The target is an ankyrin repeat protein from Pithoviruses, possibly a single domain of it.

Target sequence: METLRKHLSRDTSLYVLEFLINGKADDYISFTLDDIKALKNKITRWGSCLEHAIKIGDMEIIHYVEKYLLDAFLWKDCMKDAADVNNLDLVKYCESRAIMLTKKKKLDSKEWLFCVWHAASRGHLDIVEYAWSRGAKCSAICMYEASWGGYLDVVKYAESVGAINFGECIEVASERGHLNVIKRFWKKCNNMDLREQCRHNAESRDYEEMLEYIELHYYGHYSSF

Starting binder sequence: SEELDEAILEAVDENHPDFRRRQRENGFFRRMSDEFKKEFLREVLRYFYDDDDDIEEWLRSIM

Folding the sequences together gives this model.
């Protein structure tokens, strides 16, 4: 796709780019600020331009596109794209634009959902911590996603802010081979059917160290007394 | 339930496109309780909808 410009006239290249931007193409489109300016009267899906610009961190394109995006929902939705590329400054920028357009003092806790989800799934603790400082409250999803990825620092943070879905977390960790998460939560989960499922997962996937840990601690609990 | 799994996948397809693939490859929902799945879906729906009555209607459409 990057060779398209080398083989086509400028007008033909712009026509193809217009189709990709306005269509439902999932491809990672390469475009410049000059391309967007040339197409400004033909673009109908400005959100696609913003998402792309955020993924590459191009502030010139972001500032140009924002003149056409007065929808607070699109800005708050792009926080997840900034989280995917571990760009906390862009998370803050999207938050600021969304707040300005809604004339509220901050985003509601629910509006952080996908930003936290994407950050936790990739282990970006600083973005998770920032979201919490701003009112995010999706600790269970955060802990679950971090457990699936084996990101113990995010797992510990989610626990510290109230997540208690220990059983779900050890189950996905047993499927994924994350012994660090198993060790963290094993004694907090008293569901013996789930513990047996974790043992089976470790055995069937040949996670030898995990199986040894589970068998040694099979009956271990945090005692209530 | 399979209906609840599909509802969650459909609700998040646009915002987390990798999630359906993860379920297909790893059985992501396999050990989640239906109670946890319902709360998870409610959180997703609250992201898109401001009105609890709209959320209730959406939940009724999938049982």
């Amino acid at each position: 796709m990057e060779t398209l410009r080398k083989h086509l006239s400028r007008d033909t290249s712009l026509y193809v780019l217009e189709f990709l931007i306005n269509g439902k193409a999932d491809d990672y489109i390469s475009f410049t600020l000059d391309d967007i300016k040339a197409l400004k009267n033909k673009i109908t899906r400005w959100g696609s331009c913003l998402e792309h610009a955020i993924k590459i961190g191009d502030m010139e394109i972001i500032h140009y596109v924002e003149k056409y995006l007065l929808d607070a929902f699109l800005w708050k939705d792009c926080m997840k794209d900034a989280a995917d590329v571990n760009n906390l400054d862009l998370v803050k920028y999207c938050e600021s634009r969304a707040i300005m357009l809604t004339k509220k003092k901050k985003l509601d806790s629910k509006e952080w959902l996908f930003c936290v989800w994407h950050a936790a799934s990739r282990g970006h603790l600083d973005i998770v911590e920032y979201a919490w400082s701003r009112g995010a409250k999706c600790s269970a999803i955060c802990m679950y996603e971090a457990s699936w990825g084996g990101y113990l620092d995010v797992v510990k943070y989610a626990e510290s802010v109230g997540a208690i879905n220990f059983g779900e977390c050890i189950e996905v960790a047993s499927e994924r081979g994350h012994l660090n998460v198993i060790k963290r939560f094993w004694k907090k989960c008293n569901n013996m059917d789930l513990r047996e499922q974790c043992r089976h997962n470790a055995e069937s996937r040949d996670y030898e160290e995990m199986l040894e840990y589970i068998e040694l601690h099979y009956y271990g609990h945090y005692s209530s007394f | 339930s399979e209906e609840l799994d599909e509802a969650i996948l459909e609700a998040v397809d646009e915002n987390h496109p990798d999630f359906r693939r993860r379920q297909r490859e790893n059985g992501f929902f396999r050990r989640m309780s239906d109670e946890f799945k319902k709360e998870f879906l409610r959180e997703v729906l609250r992201y898109f909808y401001d009105d609890d009555d709209d959320i209730e209607e959406w939940l009724r459409s999938i049982m």

All structures and binding effects described here are predicted by computation, and none has been measured.

The first mutant carries R30A, in a binder loop where R30 forms salt bridges with target E171 and E175. What this mutation does to predicted binding, relative to the starting design, is improve it. A30 makes no lasting contact, but binder R31 now packs against target V172 and E175, and binder F28 reaches target E145. One positive residue may be enough for this acidic patch, and may settle better without a competing neighbour. R30A is kept, and this design becomes the incumbent.

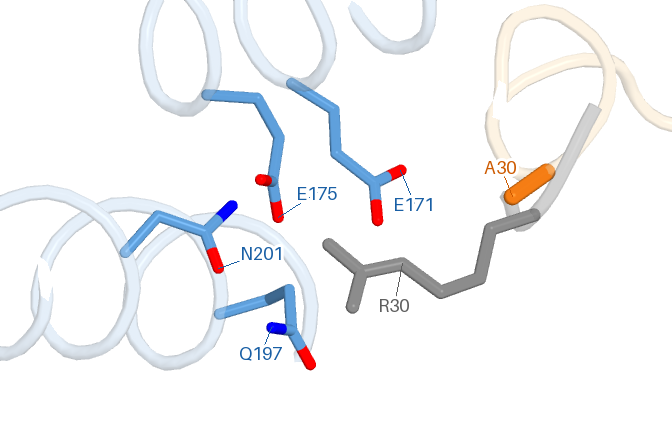
R30A beside target E171, E175, Q197 and N201, with the old side chain gray, the new one orange and target residues blue. Here and below, any dashes link polar atoms that lie close in one sampled model; a bond that most other predictions lack is treated as absent in the text.

Y49L changes a loop tyrosine that only grazes target K110. Judged against the incumbent, this mutant's predicted hold on the target is looser. L49 makes a backbone hydrogen bond to K110, while elsewhere binder R31 loses its salt bridge to target E171. That loss may outweigh the gain, though its link to position 49 is unclear. Y49 stays.

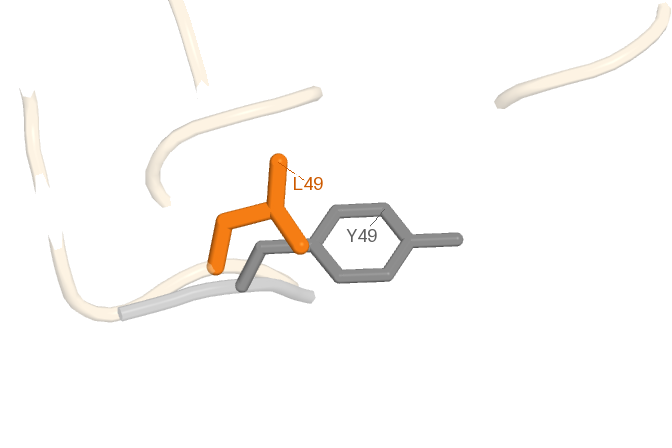
Y49L, with no target residue near enough to draw.

The next mutant combines F19M, F28L and E43L. Binder F19 rests on target W117; binder F28 lies against target Y144, E145 and W148, with a backbone hydrogen bond to Y144; and binder E43 brushes target L113, C138 and I141. Binding under these mutations is predicted to be impaired. M19 still meets W117 and L43 packs against L113 and I141, but L28 keeps only W148 and the backbone bond. Binder S33 also loses its hydrogen bonds to target E168. A less well seated loop may be the cost, and the set is dropped.

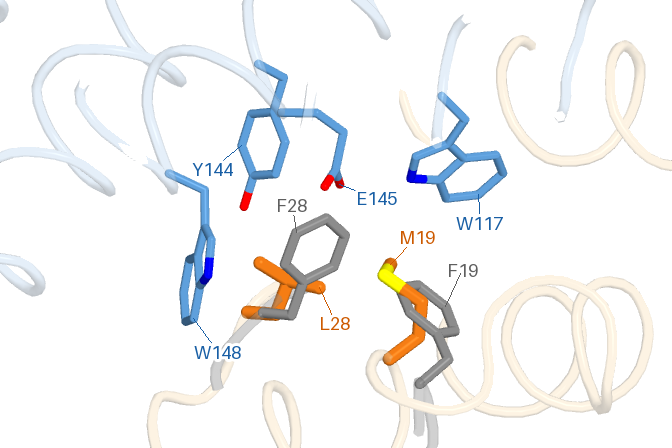
F28L and F19M with target W117, Y144, E145 and W148.

V12I, E14A and F36H come together. In helix 1, binder V12 touches target F114 and W117, and binder E14 pairs with target K24. In helix 3, binder F36 sits against target A140, I141, Y144 and E168. The computed effect on binding, relative to the incumbent, is a large reduction. The mutant cannot be placed reliably, so its contacts are unknown. Crowding at 12, a lost charge pair at 14 or a more polar ring at 36 could each contribute. None is kept.

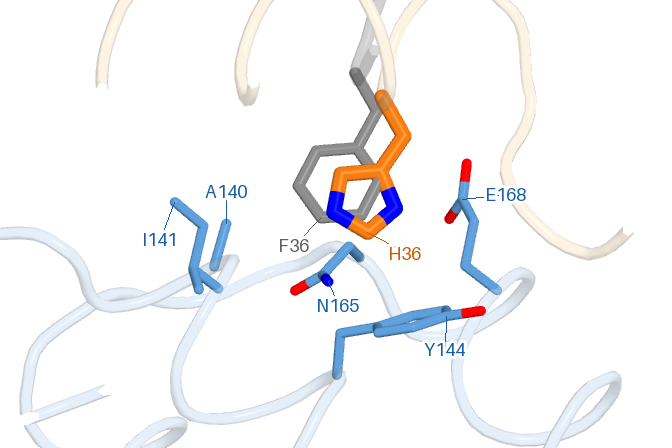
F36H with target A140, I141, Y144, N165 and E168.

R46Y and Y47F alter neighbours in helix 3. Binder R46 makes a backbone hydrogen bond to target K110, while binder Y47 nestles among target F73, K76, E111, L113 and F114 and hydrogen-bonds to D77. Against the incumbent, the modelled hold is far looser. Y46 packs against K110 without the bond, and F47 loses D77 and L113. Binder N15 loses its bond to D77 too. The missing tyrosine hydroxyl is a plausible cause, although R46Y may share responsibility. The incumbent stands.

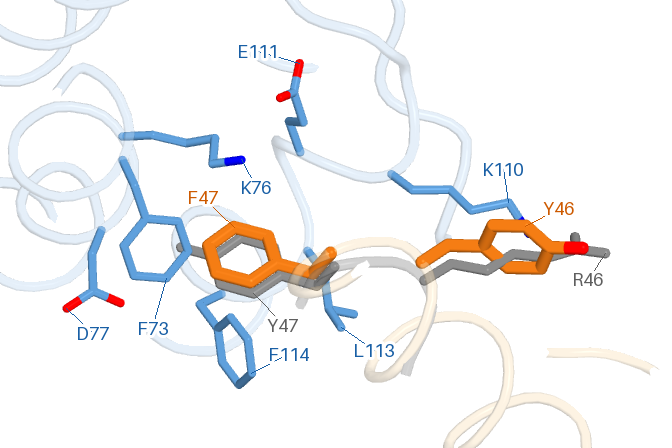
Y47F and R46Y near target F73, D77, K110, L113 and F114.

Another mutant joins R22H, R31A and F48A. Binder R22, in helix 2, forms a salt bridge with target E145 and leans on W148. Binder R31 pairs with target E171 and E175 and touches Y144 and V172, and binder F48 meets target F73 and F114. Predicted binding is severely impaired. No dependable bound arrangement emerges. Removing two arginines from an acidic surface and a ring from an aromatic patch probably takes away too much, though the shares cannot be separated. All three are discarded.

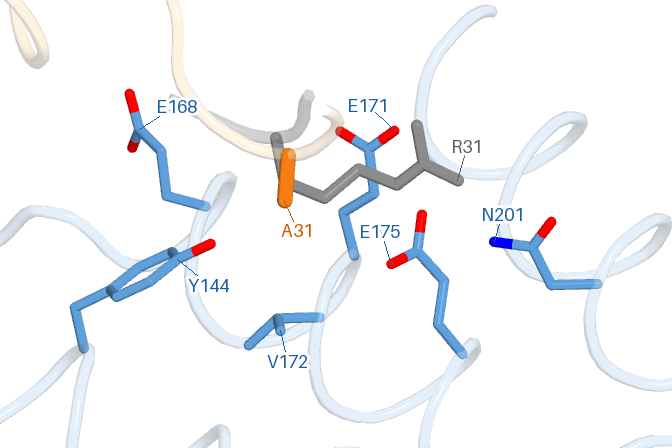
R31A near target Y144, E171, V172 and E175.

H16I, F28Y and Y47M each replace a ring. Binder H16 lies on target W117 and H118, binder F28 on target Y144, E145 and W148, and binder Y47 in the site around target F73, D77 and F114. What the trio is expected to do to binding is reduce it sharply. I16 adds contact with F114 and Y28 adds a hydrogen bond to E145, but M47 loses target F73, K76 and D77, and binder N15 again lets go of D77. The losses around position 47 seem to outweigh the gains, and nothing carries forward.

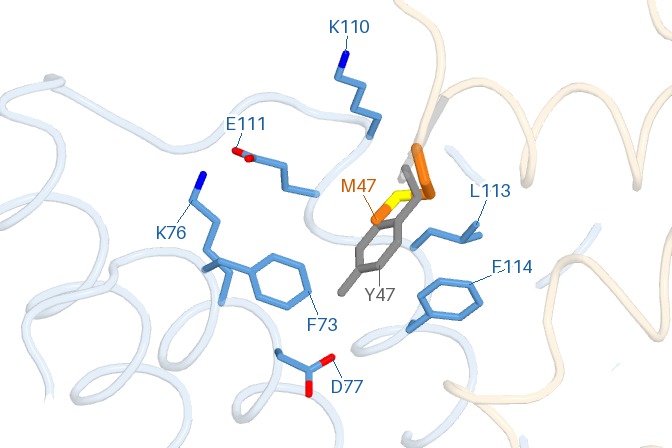
Y47M near target F73, K76, D77, L113 and F114.

R22W, alone, replaces the arginine that pairs with target E145 and rests against W148. Compared with the incumbent, the predicted grip is much looser. There is no trustworthy model of this complex. Tryptophan cannot form the salt bridge, and its rigid bulk may not fit where the flexible arginine lies. R22 is retained.

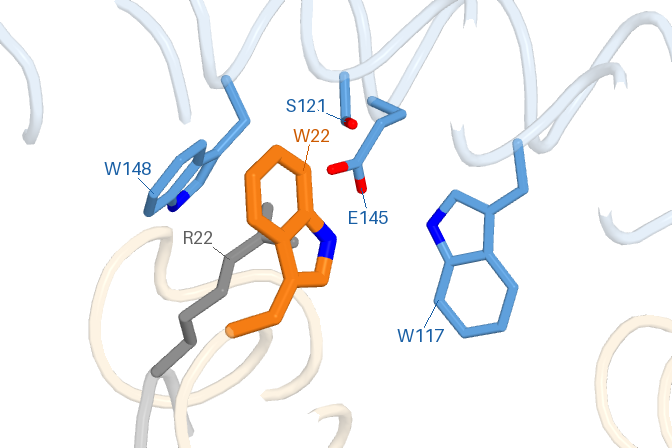
R22W laid onto the earlier design's pose, with target W117, S121, E145 and W148.

R31D, F36L and R46K follow. Binder R31 bridges target E171 and E175, binder F36 covers target A140, I141, Y144 and E168, and binder R46 has its backbone bond to target K110. Binding is computed to be greatly impaired, and the binder's position is too uncertain to read contacts from. Repulsion between D31 and the two glutamates is a reasonable suspect, as is the smaller side chain at 36. The incumbent is unchanged.

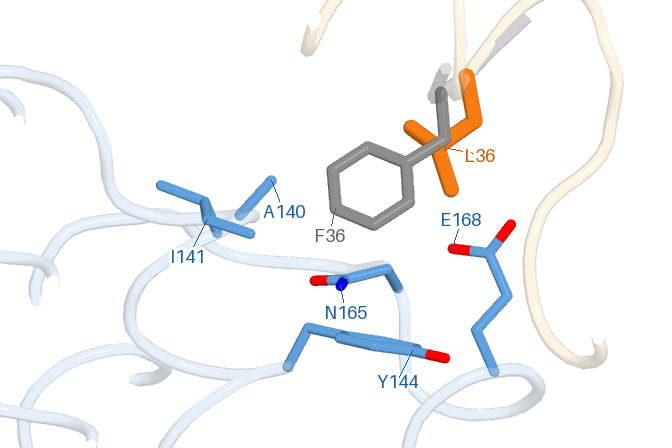
F36L overlaid on the earlier design's pose, near target A140, I141, Y144 and E168.

R31S and Y47R change the arginine at target E171 and E175 and the tyrosine bonded to target D77. Their predicted effect, relative to the incumbent, is to reduce binding. S31 hydrogen-bonds to E171 but forms neither salt bridge, and R47 touches only target E111 and F114. Binder S33 also parts from target E168. Both replacements appear to do only part of the original job, and neither is adopted.

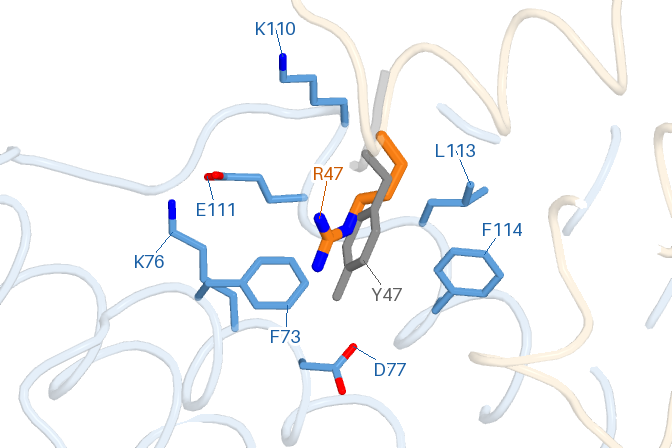
Y47R near target F73, D77, E111 and F114.

F36W enlarges the ring that lies against target A140, I141, Y144 and E168. Judged against the incumbent, the modelled hold is looser. W36 merely skims E168, and binder F28 loses its backbone bond to Y144, although binder R31 and M32 pick up target Q197 and E168, respectively. The indole is probably too large for the place phenylalanine occupies. F36 stays.

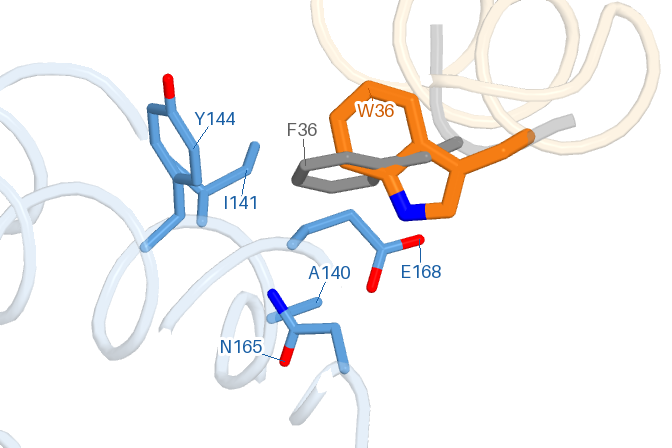
F36W with target A140, I141, Y144, N165 and E168.

N15H is paired with R31K. Binder N15 hydrogen-bonds to target D77, touches K80 and F114, and has a backbone bond to H118; binder R31 engages target Y144, E171, V172 and E175. Binding under this pair is predicted to be improved. K31 keeps those partners and both salt bridges, and adds a backbone bond to Y144. H15 moves to target F73, while binder H16 takes over D77 and K80. Binder V12 and H16 leave target W117, and binder R22 loses its bridge to target E145. Conserving the charge at 31 probably helps, but neither mutation can be credited alone. Both enter the incumbent.

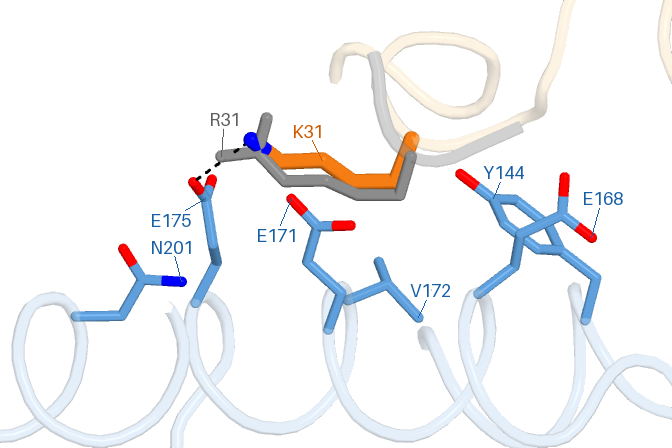
R31K near target Y144, E171, V172 and E175.

Y47D replaces the tyrosine that now contacts target F73, K76, E111, L113 and F114 and both packs against and hydrogen-bonds to D77. What it does to predicted binding is reduce it drastically. The mutant finds no well-defined placement. Aspartate likely leaves the aromatic site empty while putting negative charge beside D77 and E111. Y47 remains.

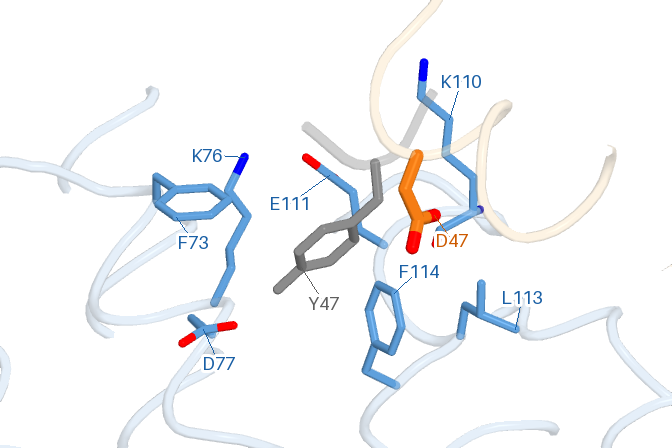
Y47D near target F73, D77, E111, L113 and F114.

P17R, K31H and Y47R are tried together. Binder P17 lightly touches target K24, binder K31 bridges target E171 and E175, and binder Y47 occupies the site by target F73 and D77. Next to the incumbent, the expected hold is far looser, and no contacts can be assigned with confidence. A mostly neutral histidine would weaken the charge pairing, the tyrosine ring is gone, and losing proline may loosen the start of helix 2. The set is dropped.

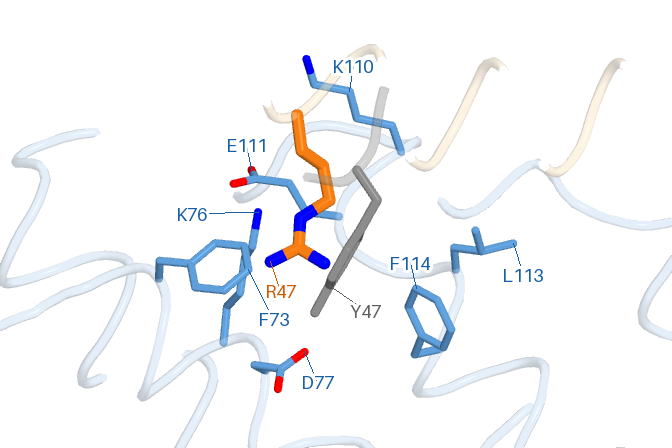
Y47R laid onto the earlier design's pose, near target F73, D77, E111 and F114.

R20V, F28I and F40M make up the next mutant. Binder R20 has no consistent target contact, binder F28 now has only its backbone bond to target Y144, and binder F40 lies against target W117 and I141. Binding under these mutations is computed to be improved. The binder shifts on the target: I28 packs against target W148, V172 and E175, M40 keeps W117 and I141, and V20 remains without a partner. Binder V12 trades target F114 for W117, and binder H15 takes the bond to target D77 back from binder H16. Better loop packing may explain the gain, but the mutations are not tested separately. All three are kept.

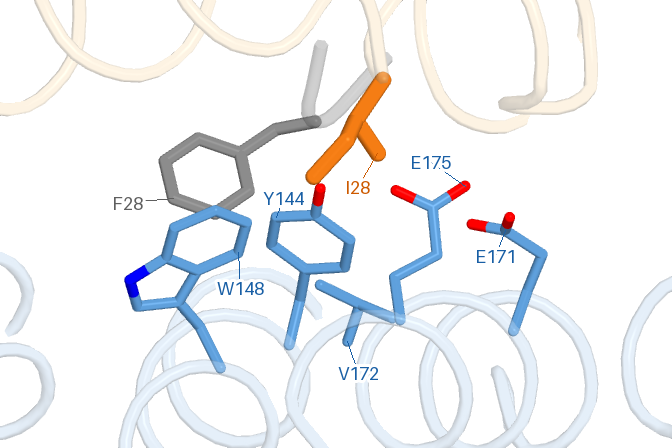
F28I, with the old binder laid onto the new pose, beside target Y144, W148, E171, V172 and E175.

The best design overall carries N15H, R20V, F28I, R30A, R31K and F40M. It is predicted to bind far better than the start, and its interface is modelled with confidence.

Final binder sequence: SEELDEAILEAVDEHHPDFVRRQRENGIFAKMSDEFKKEMLREVLRYFYDDDDDIEEWLRSIM

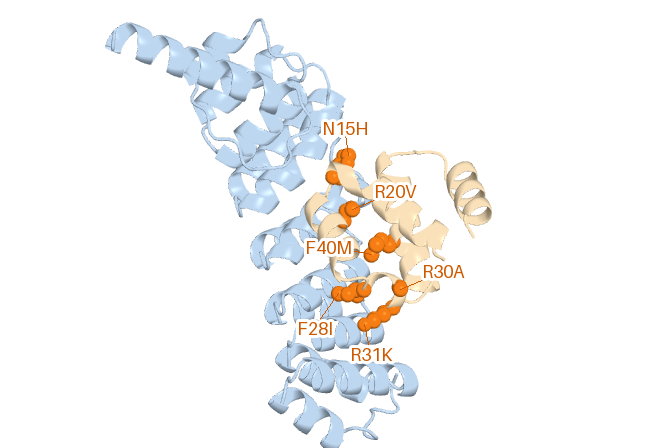
The whole final complex, with the target pale blue, the binder pale orange and side chains that differ from the start as orange spheres.

The predictions favor a binder that covers this target's aromatic surface and answers its acidic side chains. At binder position 47 they favor tyrosine, whose ring packs against target F73, L113 and F114 while its hydroxyl can bond to D77. Every mutant replacing it fares worse, though only aspartate is tested alone. Binder V12, F19, M40, V44 and F48 supply hydrophobic cover from target F73 across W117 to I141, and binder H15 and H16 add packing and hydrogen bonds around target D77, H118 and S121. Position 36 suits phenylalanine, against target A140, Y144 and E168, and position 28 accommodates isoleucine beside target W148 and V172.

The favored charges are binder R22 facing target E145, and lysine or arginine at 31 facing target E171 and E175, with alanine preferred over a second arginine at 30. At the other end, binder D50 pairs with target K110. The predictions argue against tryptophan at 22 or 36, aspartate at 47 and, on the evidence of combined mutations only, giving up the positive charge at 31.